The binder covers a mostly helical patch of a MarR family transcription regulator from Lactobacillaceae, where basic side chains stand among small polar and nonpolar ones. However plausible they appear, the structures and binding effects described here are all computed, not measured.

Target sequence: MPDFSFRDRPDKQRVQLTLGKASSSADAEQVLAFLDFQWTFRTMQATYEQLLDQYQLSESKFIILMLLENETDHTLLPSELATKLGSARATVSKLLVGLQKRGWVEKQHPQDDKRTVAIHLTAAGSSVLTQFLPANFKAVTTIFASFTVQEQQQFKGLLDKIKQGTQQLKSEAINHE

Starting design, a 78-residue minibinder: MNFTEEELRLILEILQKLVDDGNLSDELAEAIMEVFSDVFEFFPYTGFDNEELFDSFSDLFDRFLEVSGLSDRYGNSR

Predicted starting complex, target first:
């Protein structure tokens, strides 16, 4: 599928013509809202990824470092990381090699089991989190700066509705095989 | 699992051919995923001098996920 861009955003009349050609009774305003949401999210995500990149992070690498930081001993097994990320073993292992190359994590063997490899957050890894987290939270605050508390609650509710509709789409149109 | 550098280069060549062929049954895709898992778990033991080889496996893995349609199922590998 080609990427949607803001330069290609149709007006309501163009959407209505397309709906007519498809013989669809769908709501043009709903179609426009879907497109606006997609564009807004893609732009926000691309900007957030640029911020992460300034610290030599990706979203997955950042999450791994945070998962380790949240443990009392800053240590998790690769299998535990895979479970918490919802990712395959291969994906986690590839990410860990990159983090280890930067010196942000290290492998440890528990005293009782030299065949088990645990992943430990190093002082350098904790330092990159300390440097990035203020920028991360400032980015969130900036993006949502104009929201009232009520609008934040309404936004959460609307996102939940989108999640439900997406799950219904997956069930009815994609996962039927 | 222990590998020599020569074994890793052979594995890379074989995986490259399988991914390039593009006719991956679910069973074959699962087997390929297990091989990538074993290789990526081994890489710290091959040392720093194998950065080119790691990059080759990493790039191939990303392409494998795209070709097989497994990117959403197995998470973001970047």
């Amino acid at each position: 599928m080609p990427d949607f861009s803001f330069r290609d955003r149709p007006d309501k009349q163009r959407v209505q013509l397309t709906l007519g050609k498809a013989s669809s009774s769908a709501d043009a305003e709903q179609v426009l809202a879907f497109l606006d949401f997609q564009w807004t999210f893609r732009t926000m995500q691309a900007t957030y990824e640029q911020l992460l990149d300034q610290y030599q992070l990706s979203e997955s690498k950042f999450i791994i470092l945070m998962l380790l930081e949240n443990e009392t001993d800053h240590t998790l097994l690769p299998s535990e990381l895979a479970t918490k990320l919802g990712s395959a073993r291969a994906t986690v292992s590839k990410l860990l090699v990159g983090l280890q190359k930067r010196g942000w994590v290290e492998k440890q063997h528990p005293q009782d089991d030299k065949r088990t490899v645990a992943i430990h957050l190093t002082a350098a890894g904790s330092s990159v989190l300390t440097q990035f987290l203020p920028a991360n939270f400032k980015a969130v605050t900036t993006i949502f700066a104009s929201f009232t508390v009520q609008e934040q609650q309404q936004f959460k509710g609307l996102l939940d509705k989108i999640k439900q509709g997406t799950q219904q789409l997956k069930s009815e149109a994609i996962n039927h095989e | 699992m222990n590998f020599t550098e020569e074994e890793l280069r052979l594995i890379l060549e074989i995986l490259q051919k399988l991914v390039d062929d593009g006719n991956l049954s679910d069973e074959l895709a699962e087997a390929i995923m297990e091989v990538f898992s074993d290789v990526f778990e081994f890489f710290p033991y091959t040392g720093f001098d194998n950065e080119e080889l790691f990059d080759s496996f990493s790039d191939l893995f990303d392409r494998f996920l795209e070709v097989s349609g497994l990117s959403d199922r197995y998470g973001n590998s970047r």

The binder's second helix places Glu34, Asp38 and Glu41 against target Arg89, while its third helix and tail gather around target Lys94. Changes always refer to the binder. Each variant is built on, and compared with, the working design, the best one so far.

## Variant 1: positions 51 and 62

Together, p.Glu51Arg and p.Asp62Phe seem to hurt predicted binding. In the third helix, Asp62 forms a salt bridge with target Lys94 and Glu51 grazes target Lys101. The variant has no reliable placement, perhaps because it withdraws two acids from a basic surface.

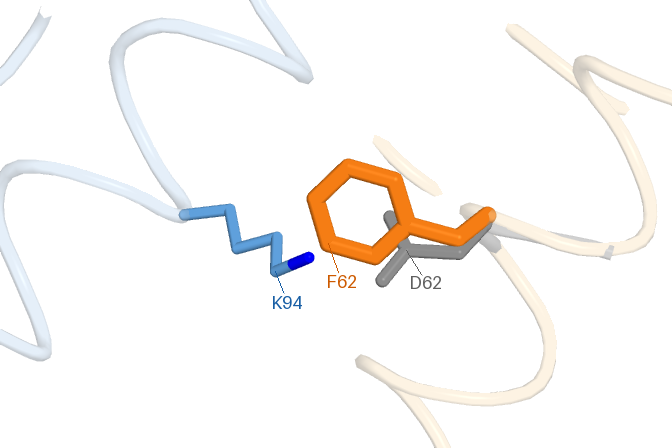
The p.Asp62Phe change overlaid on the earlier pose near target Lys94, with the old side chain gray, the new one orange and target residues blue. These views use one predicted model apiece and draw its polar contacts as dashes; some don't hold up in repeat predictions, and the text doesn't count them.

## Variant 2: positions 41 and 61

With p.Glu41Asp and p.Phe61His, the expected hold on the target is looser, and no convincing complex emerges. Glu41 pairs with target Arg89, and Phe61 rests on target Ala90, Thr91 and Lys94. Aspartate keeps the charge, whereas polar histidine may suit that packing site poorly, but their effects are not separated.

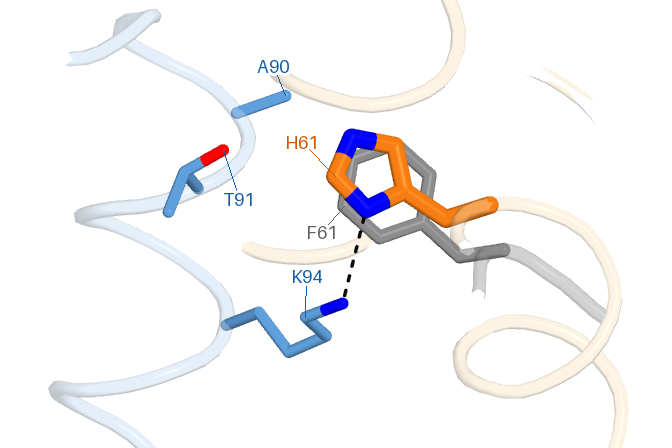
The p.Phe61His change beside target Ala90, Thr91 and Lys94.

## Variant 3: position 77

Relative to the working design, p.Ser77Gly is predicted to leave complex formation about the same. Backbone hydrogen bonds from Ser77 to target Lys94 and from Asn76 to target Ser60 disappear, so these tail contacts seem dispensable. The starting design stays in place.

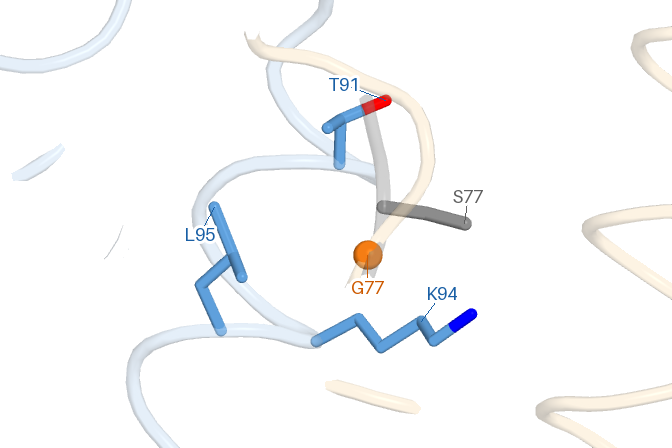
The p.Ser77Gly change near target Thr91, Lys94 and Leu95.

## Variant 4: positions 43 and 77

When p.Phe43His and p.Ser77Arg are made, predicted binding goes down. Phe43 originally brushes target Val97, and Ser77 bonds to target Lys94. The variant's position is uncertain; either reduced hydrophobicity or a bulky cation near that lysine could be responsible.

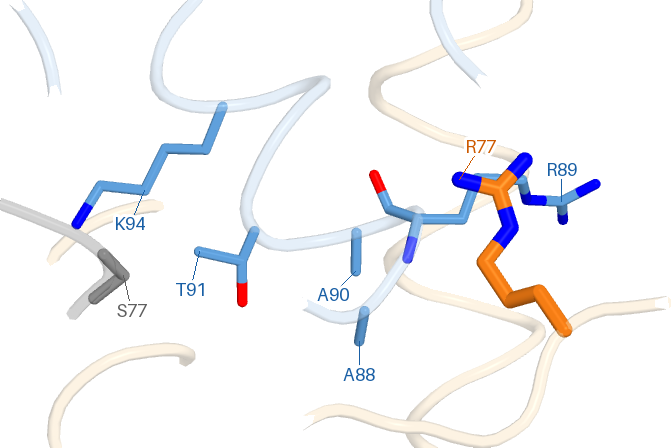
The p.Ser77Arg change overlaid on the earlier pose near target Arg89, Thr91 and Lys94.

## Variant 5: positions 40 and 51

With p.Phe40Ile and p.Glu51Asp, the modelled association deteriorates, leaving no dependable pose. Phe40, in the second helix, lies across target Ala90, Ser93 and Lys94, an area that branched isoleucine may cover less well. Aspartate also shortens the reach toward target Lys101.

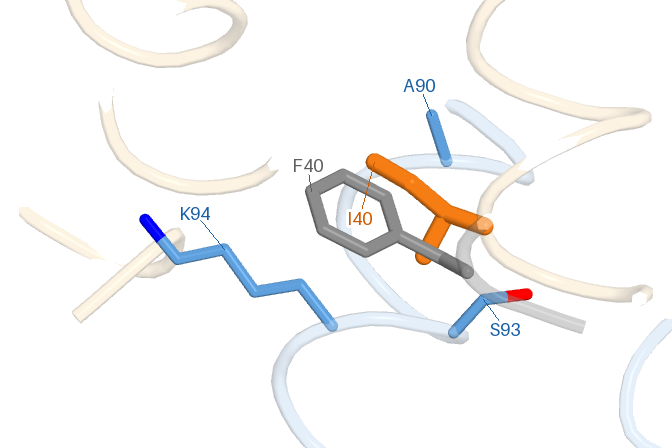
The p.Phe40Ile change beside target Ala90, Ser93 and Lys94.

## Variant 6: positions 40 and 58

The pair p.Phe40Ile and p.Ser58Asp appears to hurt predicted binding. Binder Ser58 packs against and hydrogen-bonds to target Lys94. An acid might seem suitable there, yet the complex cannot be modelled with confidence. The recurring isoleucine is a suspect, though it is not tested alone.

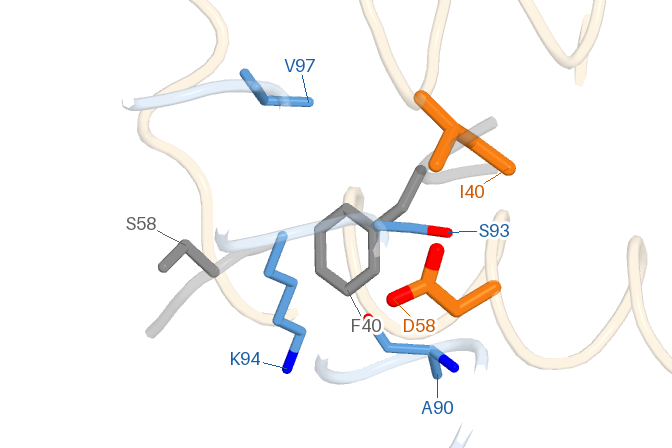
The p.Phe40Ile and p.Ser58Asp changes near target Ala90, Ser93, Lys94 and Val97.

## Variant 7: positions 41 and 75

For p.Glu41Asp with p.Gly75Asn, the computed hold is tighter. Asp41 keeps the salt bridge to target Arg89 and adds a hydrogen bond to target Ser93 and a backbone bond to target Lys107. In the fourth helix, where glycine makes only glancing contact, Asn75 bonds to target Thr91 and the backbone of target Ala88. These gains may outweigh the salt bridges that Glu34 and Asp38 lose. Both changes enter the working design.

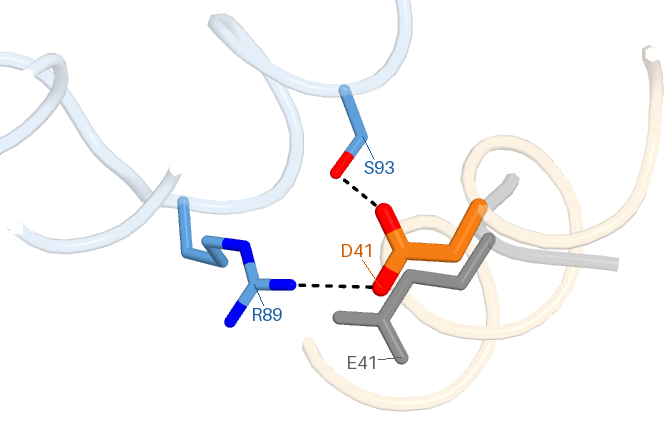
The p.Glu41Asp change beside target Arg89 and Ser93.

## Variant 8: position 74

The p.Tyr74Arg change is predicted to disfavor complex formation strongly, and no trustworthy pose remains. Tyr74 makes a backbone hydrogen bond to target Ser87, which arginine could in principle keep. The cost therefore probably comes from the lost ring or the added positive charge.

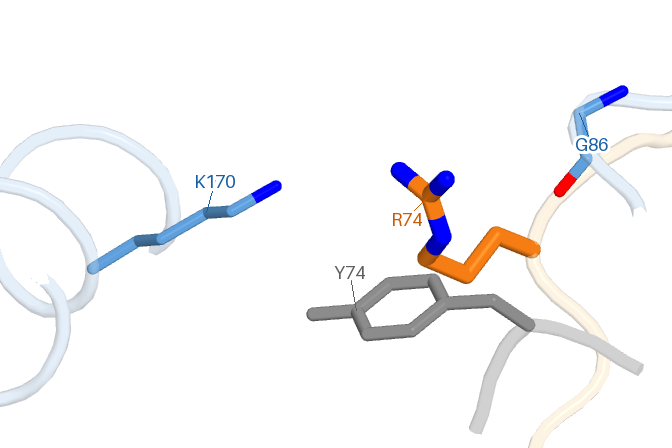
The p.Tyr74Arg change overlaid on the earlier pose near target Gly86 and Lys170.

## Variant 9: position 51

With p.Glu51Ala, expected binding falls. Both residues only graze target Lys101, and binder Asp72 even gains contact with target Ser87, so the contacts do not explain the result. Longer-range attraction between glutamate and lysine may contribute.

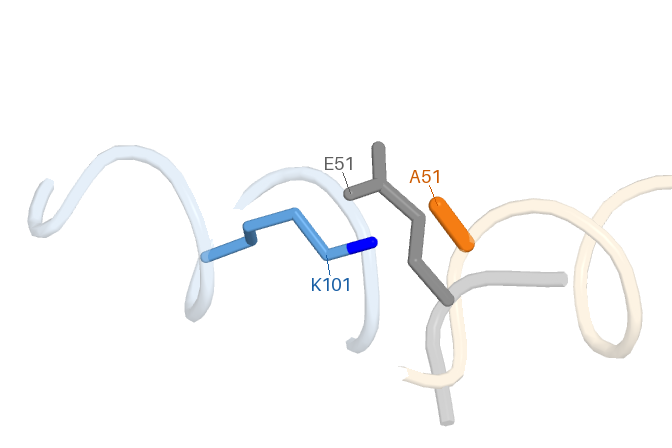
The p.Glu51Ala change near target Lys101.

## Variant 10: positions 33 and 41

With p.Met33Val and p.Asp41Glu, the predicted association weakens. Glu41 reproduces the bonds of Asp41, whereas Val33 scarcely reaches target Ala90 and gives up methionine's packing on target Ala88. This points toward the shorter side chain at 33, without isolating it.

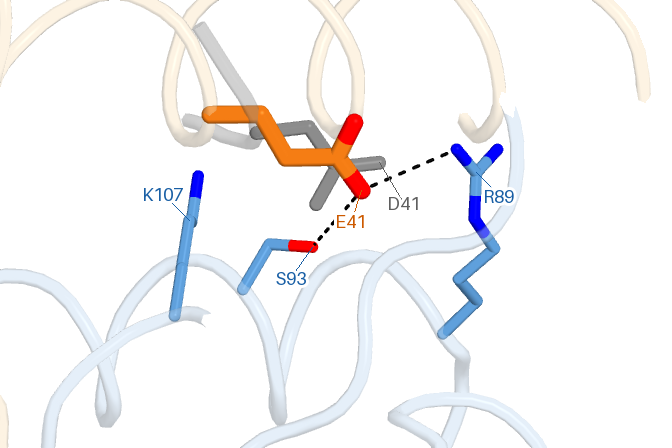
The p.Asp41Glu change beside target Arg89, Ser93 and Lys107.

## Variant 11: positions 51 and 78

Combining p.Glu51Lys and p.Arg78Gln seems to hurt modelled binding, and the binder adopts a different pose. Lys51 has no persistent contact, consistent with repulsion from target Lys101. The terminal residue trades a backbone bond to target Ser58 for one to target Arg89.

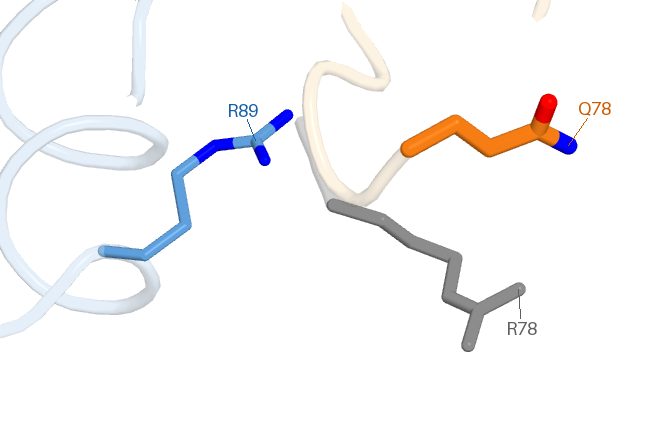
The p.Arg78Gln change near target Arg89, with the old binder overlaid on the new pose.

## Variant 12: position 75

After p.Asn75Gln, the predicted hold is neither clearly tighter nor looser. Gln75 replaces the bonds to target Ala88 and Thr91 with a backbone bond to target Lys94. Binder Tyr74 gains packing on target Ser60 and Leu85, while binder Ser58 loses the lysine. These exchanges apparently balance, and Asn75 is kept.

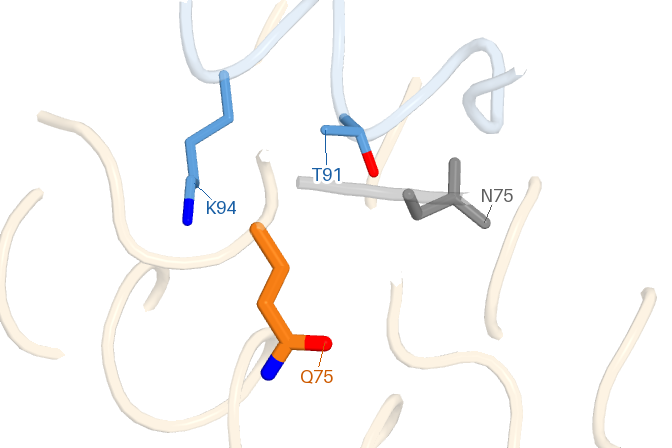
The p.Asn75Gln change near target Thr91 and Lys94, with the old binder overlaid on the new pose.

## Variant 13: positions 41 and 47

Together, p.Asp41Gly and p.Gly47Thr are expected to disfavor the complex strongly, and its arrangement becomes uncertain. Glycine removes the carboxylate that engages target Arg89 and Ser93, a likely cause. Gly47 has no lasting target contact, although threonine could strain its loop.

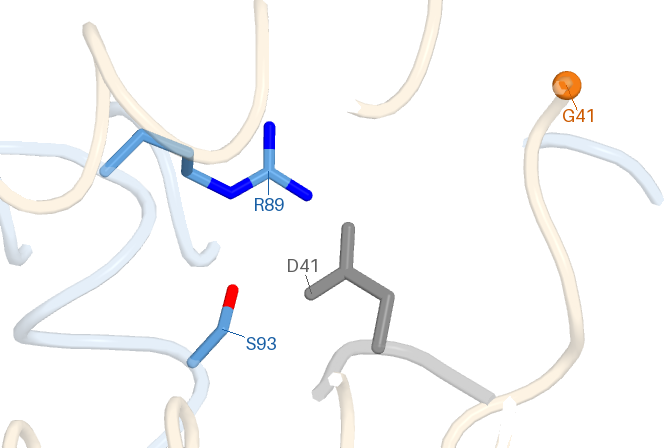
The p.Asp41Gly change overlaid on the earlier pose beside target Arg89 and Ser93.

## Variant 14: position 44

When p.Pro44Leu is made, predicted binding rises greatly. Proline, late in the second helix, packs only on target Lys107. Leucine lies against target Ser93, Leu96 and Val97 and makes backbone bonds to target Gln100 and Lys107, while binder Tyr45 gains bonds to target Arg89 and Lys107. Covering this nonpolar patch and freeing the backbone from proline's ring plausibly explain the gain. Leu44 joins the working design.

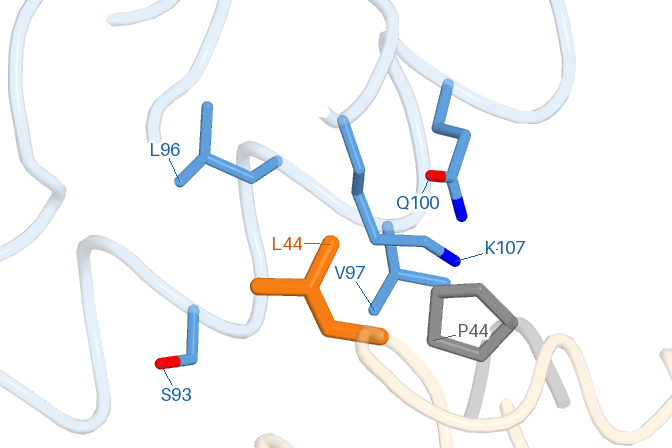
The p.Pro44Leu change among target Ser93, Leu96, Val97, Gln100 and Lys107.

## Variant 15: positions 2 and 44

With p.Asn2Asp and p.Leu44Phe, the modelled association seems to hold. Neither residue at position 2 engages the target. Phe44 covers target Leu96 and Val97 and extends to target Ile119, but binder Phe43 loses its packing and Tyr45 its bond to target Arg89. The site apparently accepts either large hydrophobe, and the working design is unchanged.

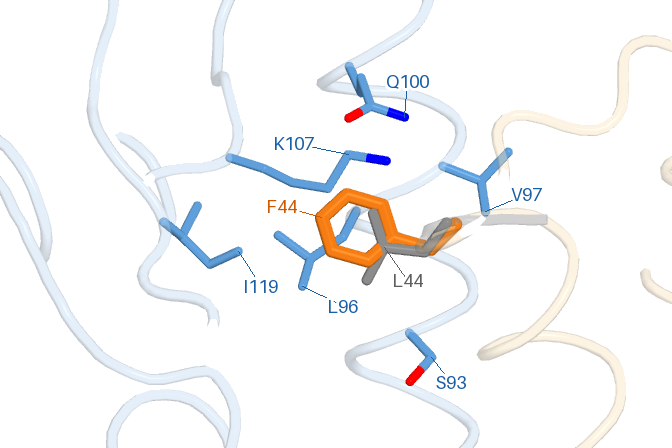
The p.Leu44Phe change among target Leu96, Val97, Gln100, Lys107 and Ile119.

## Variant 16: positions 40 and 54

The p.Phe40Tyr and p.Phe54Ala changes seem to hurt predicted binding. Tyr40 keeps target Ser93 and Lys94 but loses Ala90. In the third helix, Ala54 abandons phenylalanine's packing on target Lys94 and Val97, and binder Ser58 no longer packs on the lysine. Thinner nonpolar cover is a reasonable explanation.

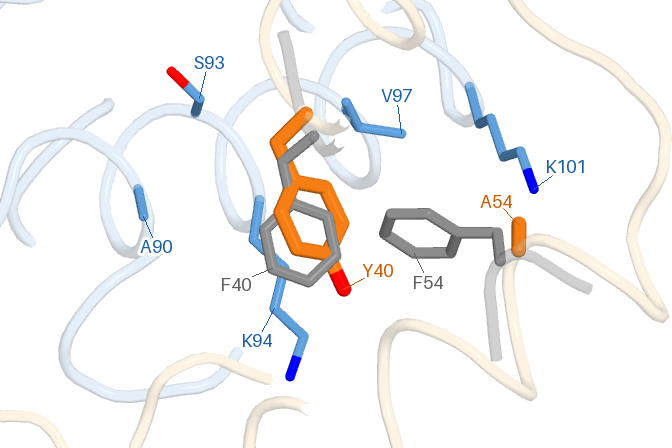
The p.Phe40Tyr and p.Phe54Ala changes near target Ala90, Lys94, Val97 and Lys101.

## Variant 17: positions 40 and 73

For p.Phe40Ile with p.Arg73Pro, the computed hold is much looser. Ile40 and binder Ser37 both lose target Ala90, and binder Phe43 leaves target Val97. Position 73 has no stable contact before or after, but proline may distort the fourth helix and compound the poorer packing.

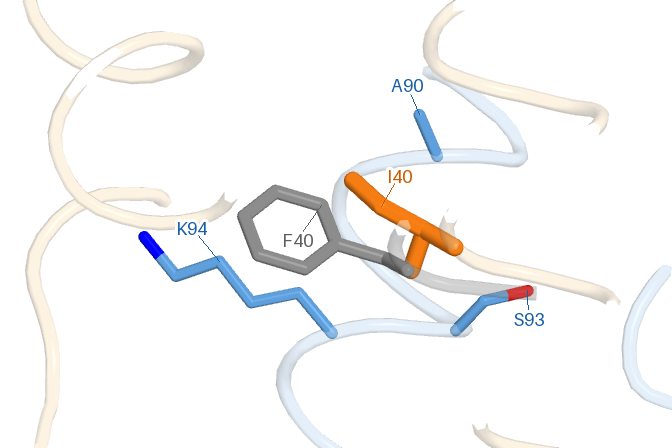
The p.Phe40Ile change beside target Ala90, Ser93 and Lys94.

## Variant 18: positions 34 and 37

Relative to the working design, p.Glu34Asp with p.Ser37Gly is predicted to favor complex formation. Previously, Glu34 makes no sustained contact and Ser37 rests on target Ala90. Both new residues form backbone bonds to target Arg89, and binder Asp38 regains its salt bridge, although Tyr45 loses its bond to the arginine. Smaller side chains may let the arginine settle against the second helix. Both changes are kept.

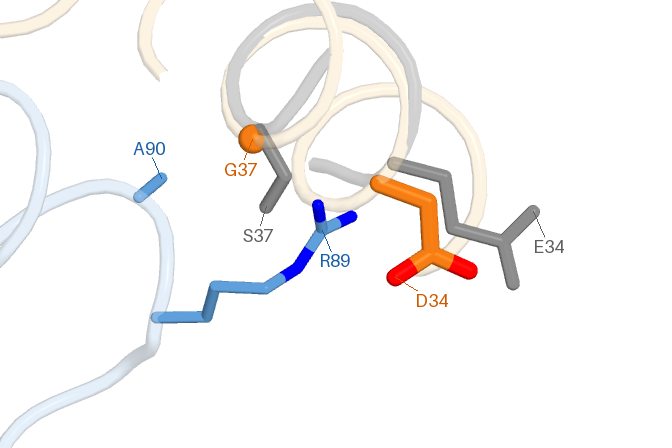
The p.Ser37Gly and p.Glu34Asp changes beside target Arg89 and Ala90.

## What the predictions favor

The best design overall carries p.Glu34Asp, p.Ser37Gly, p.Glu41Asp, p.Pro44Leu and p.Gly75Asn. Its interface is modelled with confidence, and its predicted binding is far better than that of the starting design.

Final design: MNFTEEELRLILEILQKLVDDGNLSDELAEAIMDVFGDVFDFFLYTGFDNEELFDSFSDLFDRFLEVSGLSDRYNNSR

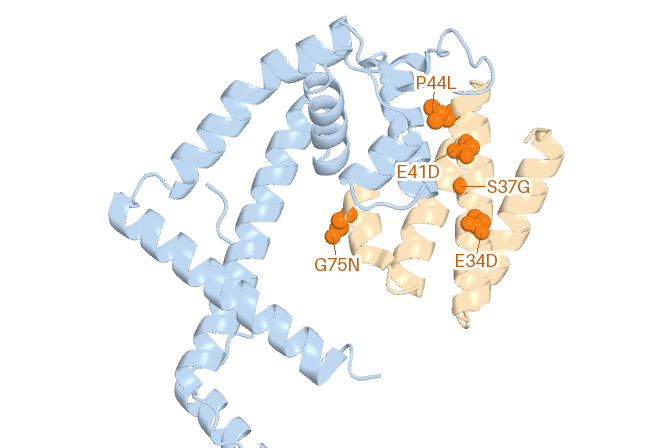
The final complex, with the target pale blue, the binder pale orange and side chains that differ from the start as orange spheres.

The predictions favor a large hydrophobe at binder position 44, leucine or phenylalanine, over target Leu96 and Val97; this is the clearest gain from a single change. Around target Arg89 they favor acids at 38 and 41, with aspartate at 34 and glycine at 37 supported as a pair. Binder Phe40, Phe54 and Phe61 surround target Lys94, while Ser58 and Asp62 meet its charged end, although the evidence for these comes from paired changes. Glu51, facing target Lys101, and Tyr74 are each worth keeping, whereas the tail tolerates glutamine at 75 and glycine at 77.

The predictions argue against proline at 44, removing acids that face basic target residues, adding positive charge near this patch, and trading the central phenylalanines for smaller or more polar side chains.